# Minibinder variants against a NUDIX hydrolase

A loop tyrosine, met by two binder helices, marks this site on a NUDIX hydrolase from the Terrabacteria group. Nearby lie a lysine, an acidic loop and a glycine-rich stretch of sheet.

Target sequence: MTTQYTYYESLPKKRMGAGCLFFNQRNELLLVKPTYKPVWEIPGGVVEQNESPKQCCQREVFEEIGLNREIGPLLVIDYNSQCETKTESLMFVFDGGTLSESEISAIQLQDDELSEFAFFGQDTLPEAMTKTLKARVLAAWHQQSKNQAIYLENQQKS

Starting binder: SDDERVRRFRLTREDVERLSYFFKGRGDILLNKLDDEGDREDLRRFAREVVEHGLKEDPAEIDRRLRETSPAVHRRIALLVMRMRQHGAFNSEN

Predicted structure:
Amino acid sequence: MTTQYTYYESLPKKRMGAGCLFFNQRNELLLVKPTYKPVWEIPGGVVEQNESPKQCCQREVFEEIGLNREIGPLLVIDYNSQCETKTESLMFVFDGGTLSESEISAIQLQDDELSEFAFFGQDTLPEAMTKTLKARVLAAWHQQSKNQAIYLENQQKS
Amino acid sequence: SDDERVRRFRLTREDVERLSYFFKGRGDILLNKLDDEGDREDLRRFAREVVEHGLKEDPAEIDRRLRETSPAVHRRIALLVMRMRQHGAFNSEN
Repeated sequence: MTTQYTYYESLPKKRMGAGCLFFNQRNELLLVKPTYKPVWEIPGGVVEQNESPKQCCQREVFEEIGLNREIGPLLVIDYNSQCETKTESLMFVFDGGTLSESEISAIQLQDDELSEFAFFGQDTLPEAMTKTLKARVLAAWHQQSKNQAIYLENQQKS
Repeated sequence: SDDERVRRFRLTREDVERLSYFFKGRGDILLNKLDDEGDREDLRRFAREVVEHGLKEDPAEIDRRLRETSPAVHRRIALLVMRMRQHGAFNSEN
């Protein structure tokens, strides 16, 4: 037992993140704005030990926007190569579905981390999104209409 | 434990950049969560140092000043930055 566990623990690992797309009844995307950087993002975060990417999405959604909601199907897995400042990673984007008016009214932001939220149309996404996140979000949005996941590497079909 | 994680915590360059942005816009949130006036004054002093000098100073110097704040201020800032790291790692960056 211990020797076998030590073997698996020694194998290479990759960092994982998970995020979720939510829409209002007009098919506009929920974005949130962090208190500590000048960009809009989707709800999400780092996948923890002994936690699946979908569980991470559900946990982060509850923590960040106060909604206790079942997370829908996977839309995107995006492998990101390491760069000078960051290790390689796998980023997961899930379909959170359409929020009711009552759910939107119930949103409570974690105020240490998020300053506001808003809904945006696909062709009116804010310029204050990183190019990486915008590309991943648009790919996931496209898959949502197809009800099918896609695998990407560095935001590109492979 | 949280106590051990806070004790071992050290600021990086990126952490100082995020704190600088945070204190320029929403530092009032942290002030409002402190009950003790001494802690609030300590936070105001640290926030001012970060905003005015943090981007120009060695992160190690800013980290030393953080460790010199009261335990309540130090703990709140350390835990806040650890949360920022978790959310920042979901891929809003190149």

All structures and binding effects here are computed estimates, still to be confirmed by experiment. Each variant is made from and compared with the template, the best design so far. Substituted residues belong to the binder, and their contact partners to the target.

1. Tyrosine goes in place of Phe90, which lies in helix 5 against Gly17, Ala18, Gly19, Ile42, Gly44, Gly45 and Met91. Predicted binding is essentially unchanged, so Phe90 stays. Tyrosine hydrogen-bonds to the target's Phe92 backbone but leaves Gly44 and Gly45, perhaps an even trade.

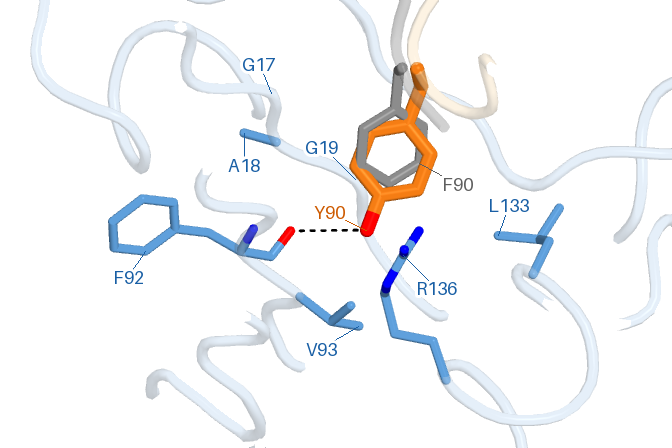
Tyrosine (orange, new) in place of Phe90 (gray, old), with target residues in blue, including Gly17, Ala18 and Phe92. The close-ups each come from a single predicted structure, whose polar contacts are dashed; the discussion ignores those that don't recur across predictions.

2. This variant has aspartate in place of Gly88, a helix 5 residue that only grazes Tyr36 and Lys37. It is superior by the score and becomes the template. The carboxylate forms a salt bridge with Lys37, which probably outweighs repulsion from nearby Glu41.

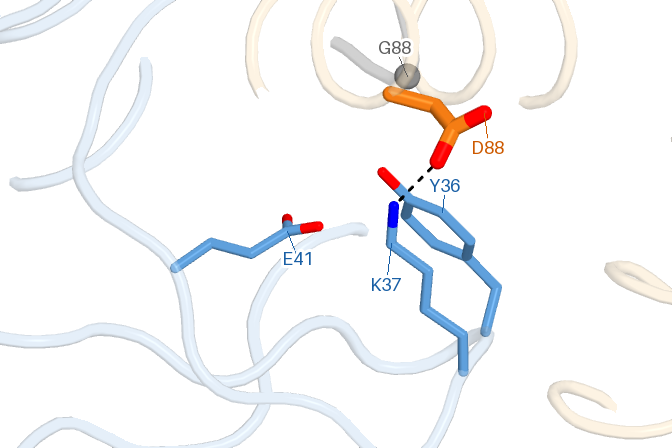
Aspartate in place of Gly88, beside target Tyr36, Lys37 and Glu41.

3. Next comes tyrosine in place of Asp88, the partner of Lys37. Predicted binding is greatly reduced. The ring rests against Lys37 but cannot pair with its charge, a likely cause of the drop.

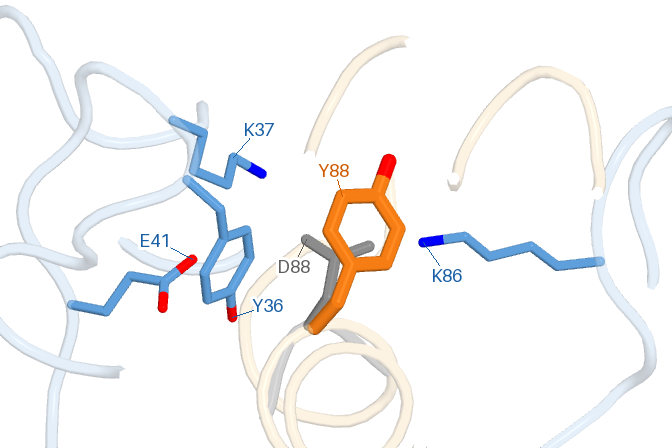
Tyrosine in place of Asp88, with target Tyr36, Lys37, Glu41 and Lys86.

4. Aspartate is tried in place of Phe90, whose ring covers the glycine-rich sheet. Predicted binding holds about level, and phenylalanine is kept. Aspartate still touches Met91 and forms salt bridges with Lys86 and Arg136, which may repay the lost packing.

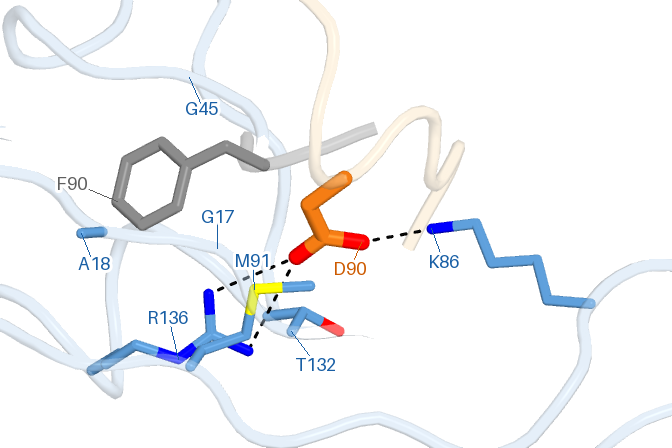
Aspartate in place of Phe90, near target Lys86, Met91 and Arg136.

5. In the binder's tail, glutamate stands in place of Ser92, which brushes Lys86 and Thr132. The variant roughly ties with the template by the score and is set aside. Glutamate lies against Lys86 without a salt bridge, apparently adding little.

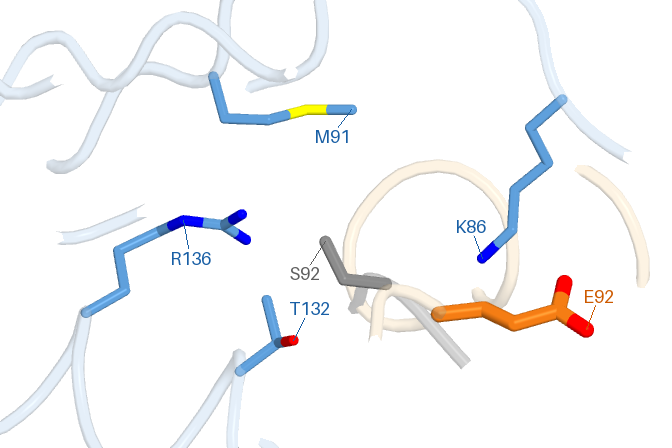
Glutamate in place of Ser92, near target Lys86 and Thr132.

6. Helix 2 receives aspartate in place of Arg18, which leans on Tyr36. Predicted binding hardly moves, and arginine stays. Aspartate touches the same tyrosine, suggesting that charge matters little here.

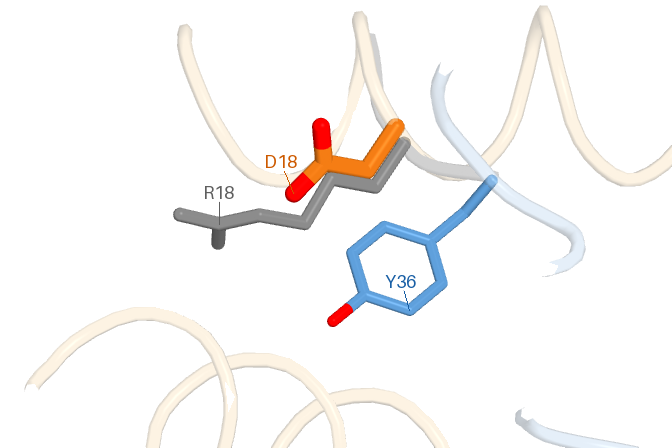
Aspartate in place of Arg18, beside target Tyr36.

7. Two substitutions come together: tyrosine in place of Phe22, which contacts Thr35 and Asp112, and tryptophan in place of Asp88, which pairs with Lys37. The result is far inferior by the score. Tyr22 keeps only Thr35, while Trp88 has a backbone hydrogen bond to Tyr36 and no salt bridge. Losing that bridge may explain much of the fall, though the two effects cannot be separated.

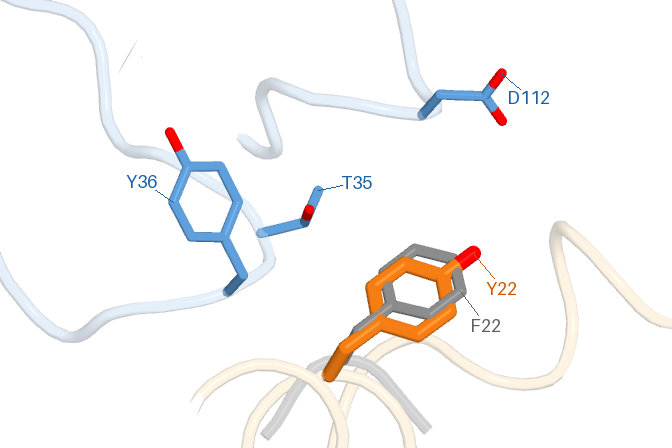
Tyrosine in place of Phe22, with target Thr35, Tyr36 and Asp112.

8. Leucine goes in place of Gln86, which touches Val46 and hydrogen-bonds to Glu48. Predicted binding is reduced. Leucine scarcely reaches Val46 and cannot bond to Glu48, and the binder's His87 loses its bond to the Gly44 backbone. The amide may help seat this part of helix 5.

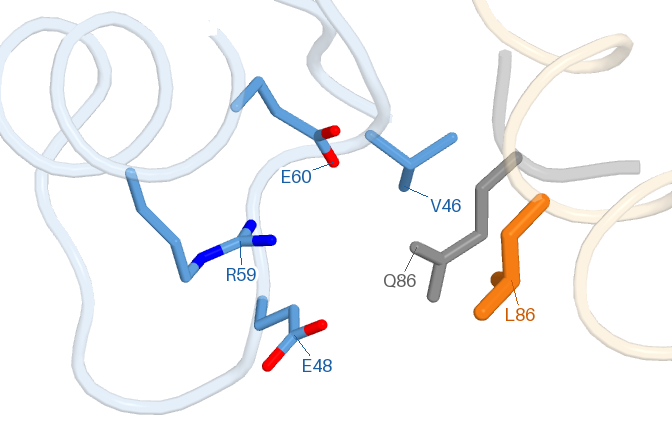
Leucine in place of Gln86, near target Val46 and Glu48.

9. This variant combines histidine in place of Arg26, which rests on Thr35, with aspartate in place of Asn94, which skims Lys86 and Thr132. Predicted binding is improved, and both enter the template. His26 contacts Thr35 and Ser115 and hydrogen-bonds to the Thr35 backbone, while Asp94 bonds to Thr132. Either new bond, or both, could be responsible.

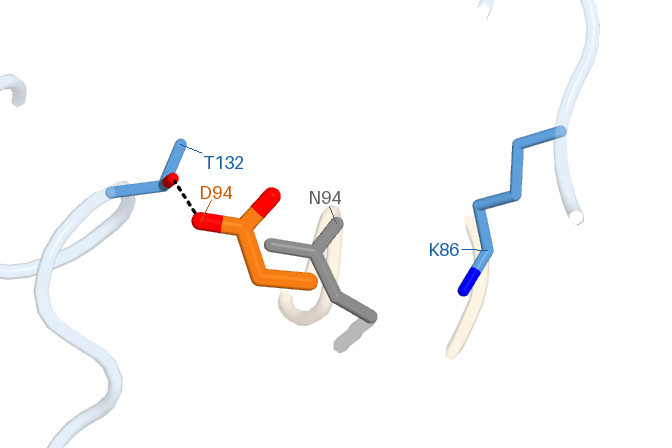
Aspartate in place of Asn94, with target Lys86 and Thr132.

10. Threonine in place of His87 accompanies lysine in place of Ser92. The histidine hydrogen-bonds to Glu41, Glu64 and the Gly44 backbone, whereas the serine lightly touches Lys86 and Thr130. By the score, the pair is inferior. Thr87 retains only the Glu64 bond, and Lys92 adds a backbone bond to Lys86. Threonine is probably too short to span the polar network, although neither substitution is tested alone.

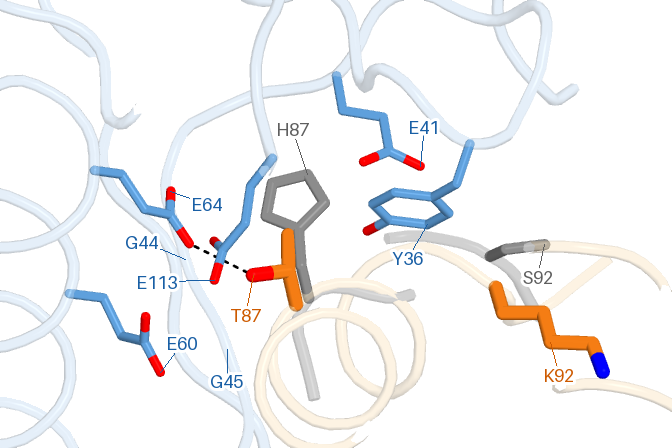
Threonine in place of His87 and lysine in place of Ser92, with target Glu41, Gly44 and Glu64.

11. Tyrosine is put in place of Met84, which meets Tyr36 through packing and a backbone hydrogen bond. Superior by the score, this variant becomes the template. Tyr84 lies against Tyr36 and Glu113 and hydrogen-bonds to Thr35 and the Asp112 backbone. A rigid ring with a polar tip seems well suited to linking these two target loops.

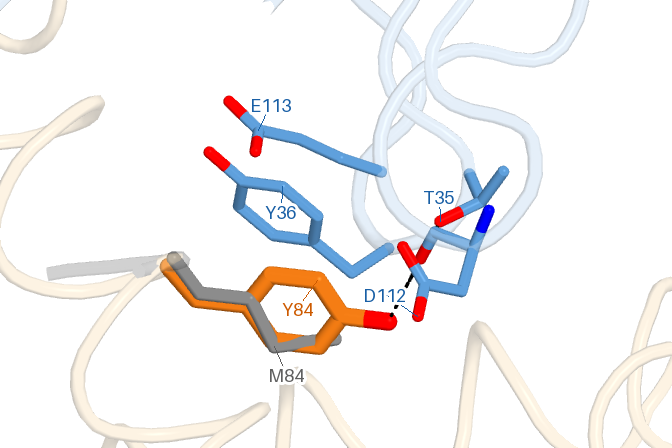
Tyrosine in place of Met84, among target Thr35, Tyr36, Asp112 and Glu113.

12. Tryptophan goes in place of Asn91, which contacts Glu41 and Leu133 and hydrogen-bonds to the Ile42 backbone. Predicted binding is reduced. The indole adds packing with Ala18, Gly19 and Ile42, but the backbone bond disappears, as does the bond from binder His87 to Glu41. Extra surface apparently cannot replace these polar links.

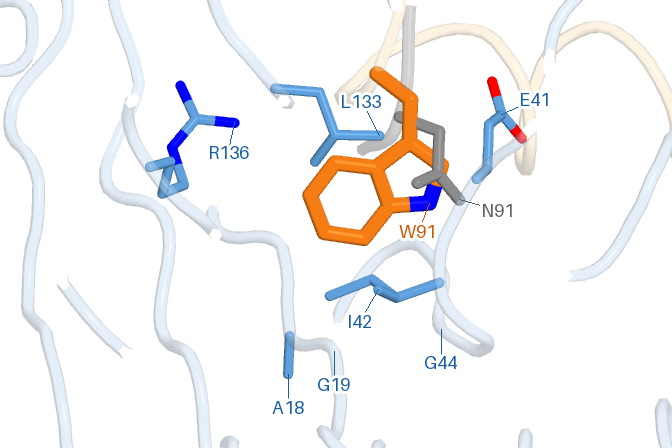
Tryptophan in place of Asn91, with target Ala18, Gly19, Glu41, Ile42 and Leu133.

13. Leucines stand in place of both Tyr84, which links Thr35 to the acidic loop, and Asn91, which bonds to Ile42. The variant is inferior by the score. Leu84 still meets Tyr36 and Glu113, while Leu91 makes only glancing contact with Lys37 and Glu41. Both positions lose their hydrogen bonds, and either loss might account for the result.

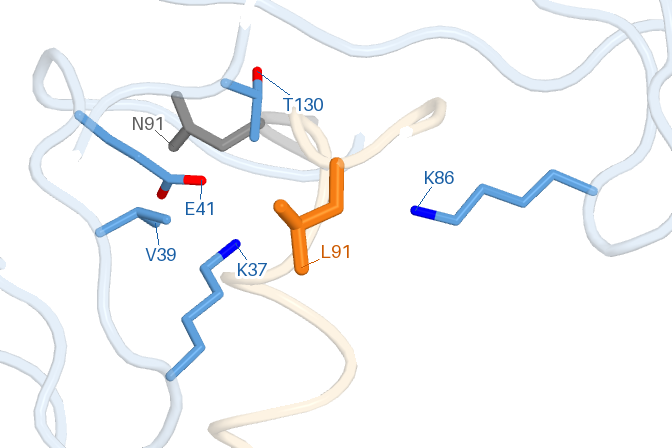
Leucine in place of Asn91, with the old binder laid onto the new pose, near target Lys37 and Glu41.

14. Isoleucine is tried in place of Phe22, now lying against Thr35, Tyr36 and Asp112. Predicted binding is sharply reduced. Isoleucine keeps the first two contacts, but elsewhere in the binder Lys33 loses its salt bridge to Asp112, and Tyr84 its bonds to Thr35 and Asp112. The short, β-branched side chain may unsettle the fit of both helices against these loops.

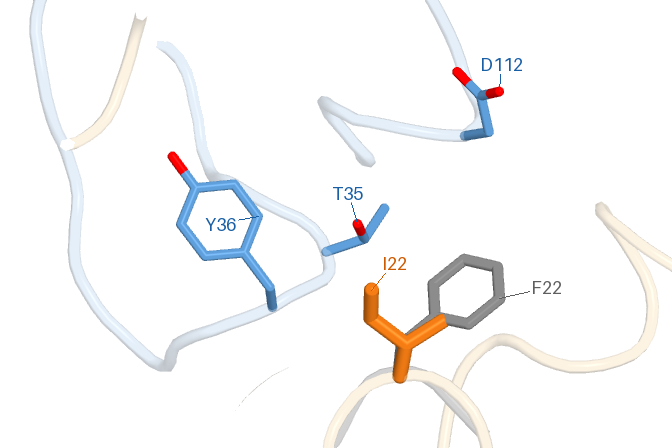
Isoleucine in place of Phe22, beside target Thr35, Tyr36 and Asp112.

15. Valine goes in place of Asp88, which now touches Tyr36 and Lys37, hydrogen-bonding to the first and pairing with the second. By the score it is inferior. Valine keeps only the packing against Tyr36, again pointing to the value of the carboxylate.

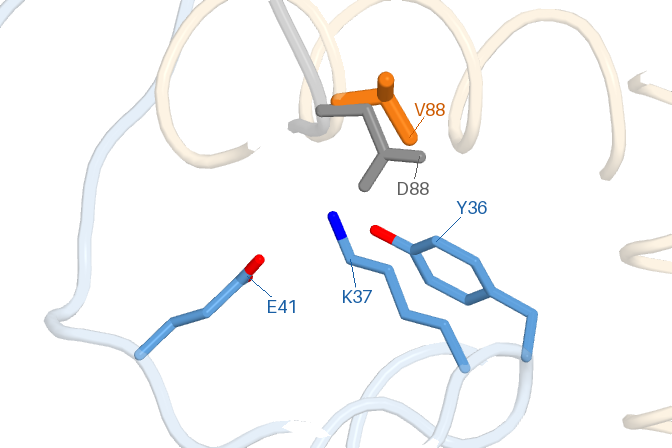
Valine in place of Asp88, with target Tyr36, Lys37 and Glu41.

16. The same partner of Tyr36 and Lys37 changes again, with threonine in place of Asp88. Predicted binding is reduced. The hydroxyl does hydrogen-bond to Lys37, but a neutral bond seems a poor replacement for the salt bridge.

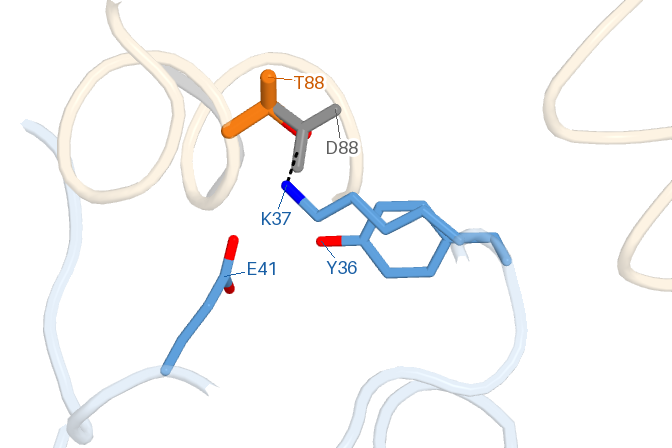
Threonine in place of Asp88, near target Tyr36, Lys37 and Glu41.

17. Methionine is put in place of Phe22, the ring against Thr35, Tyr36 and Asp112. Predicted binding is about the same, so phenylalanine remains. Like isoleucine, methionine keeps Thr35 and Tyr36 and loses Asp112, so that loss alone cannot explain isoleucine's result. The binder's Tyr84 keeps its hydrogen bonds here, perhaps because a flexible, unbranched neighbour is easier to accommodate.

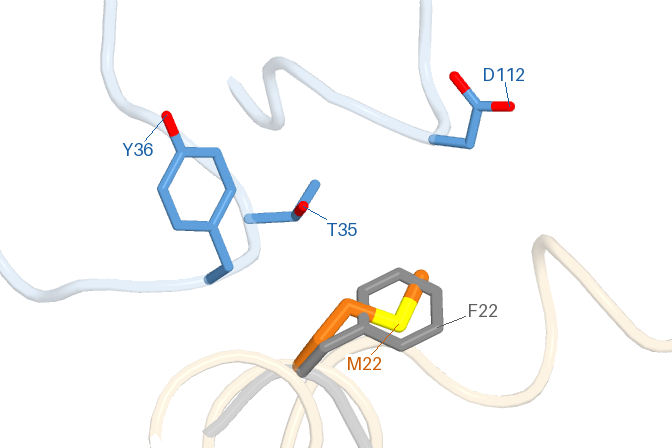
Methionine in place of Phe22, with target Thr35, Tyr36 and Asp112.

18. Isoleucine in place of Lys33 comes with glycine in place of Arg83. The lysine forms salt bridges with Asp111 and Asp112, and the arginine pairs with Asp112 and Glu113 while hydrogen-bonding to Gln110. The combination is inferior by the score. Ile33 makes no lasting contact, and Gly83 hardly reaches Glu113. Removing positive charge from beside the acidic loop is the likely cost, and glycine may also loosen the helix, but each substitution's share is unknown.

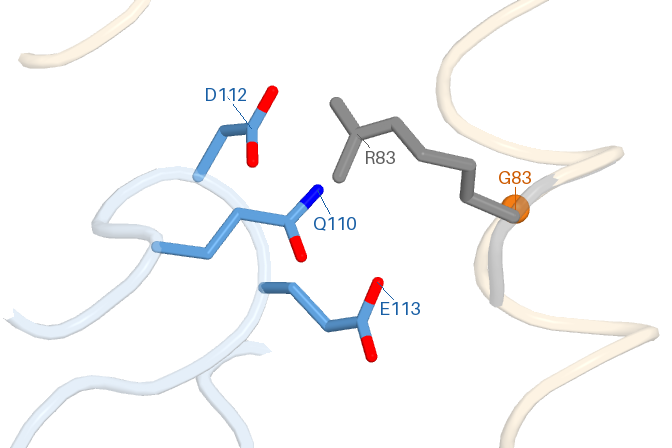
Glycine in place of Arg83, near target Gln110, Asp112 and Glu113.

The best design overall is variant 11, far superior to the start by the score. It carries histidine in place of Arg26, tyrosine in place of Met84, and aspartates in place of Gly88 and Asn94.

Final binder: SDDERVRRFRLTREDVERLSYFFKGHGDILLNKLDDEGDREDLRRFAREVVEHGLKEDPAEIDRRLRETSPAVHRRIALLVMRYRQHDAFNSED

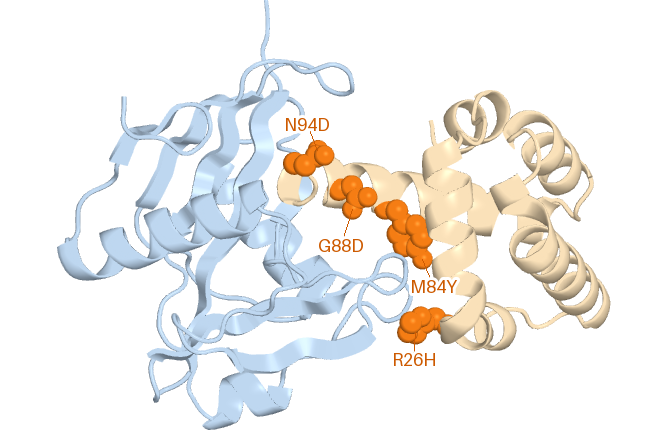
The final complex, with the target pale blue, the binder pale orange and side chains that differ from the start as orange spheres.

Against this target, the predictions favor a binder that holds both the Tyr36 loop and the acidic loop. That means aspartate at binder position 88 facing target Lys37, tyrosine at 84 bonding to both loops, and phenylalanine or methionine at 22. They also favor hydrogen-bonding amides at binder positions 86 and 91. Paired substitutions give less direct support to histidine at 87, positive charges at 33 and 83, and His26 with Asp94. Binder positions 18, 90 and 92 tolerate the single substitutions tried, despite the broad contact made by Phe90. The choices to avoid are an uncharged residue at 88, isoleucine at 22, and hydrophobic replacements that give up hydrogen bonds along helix 5.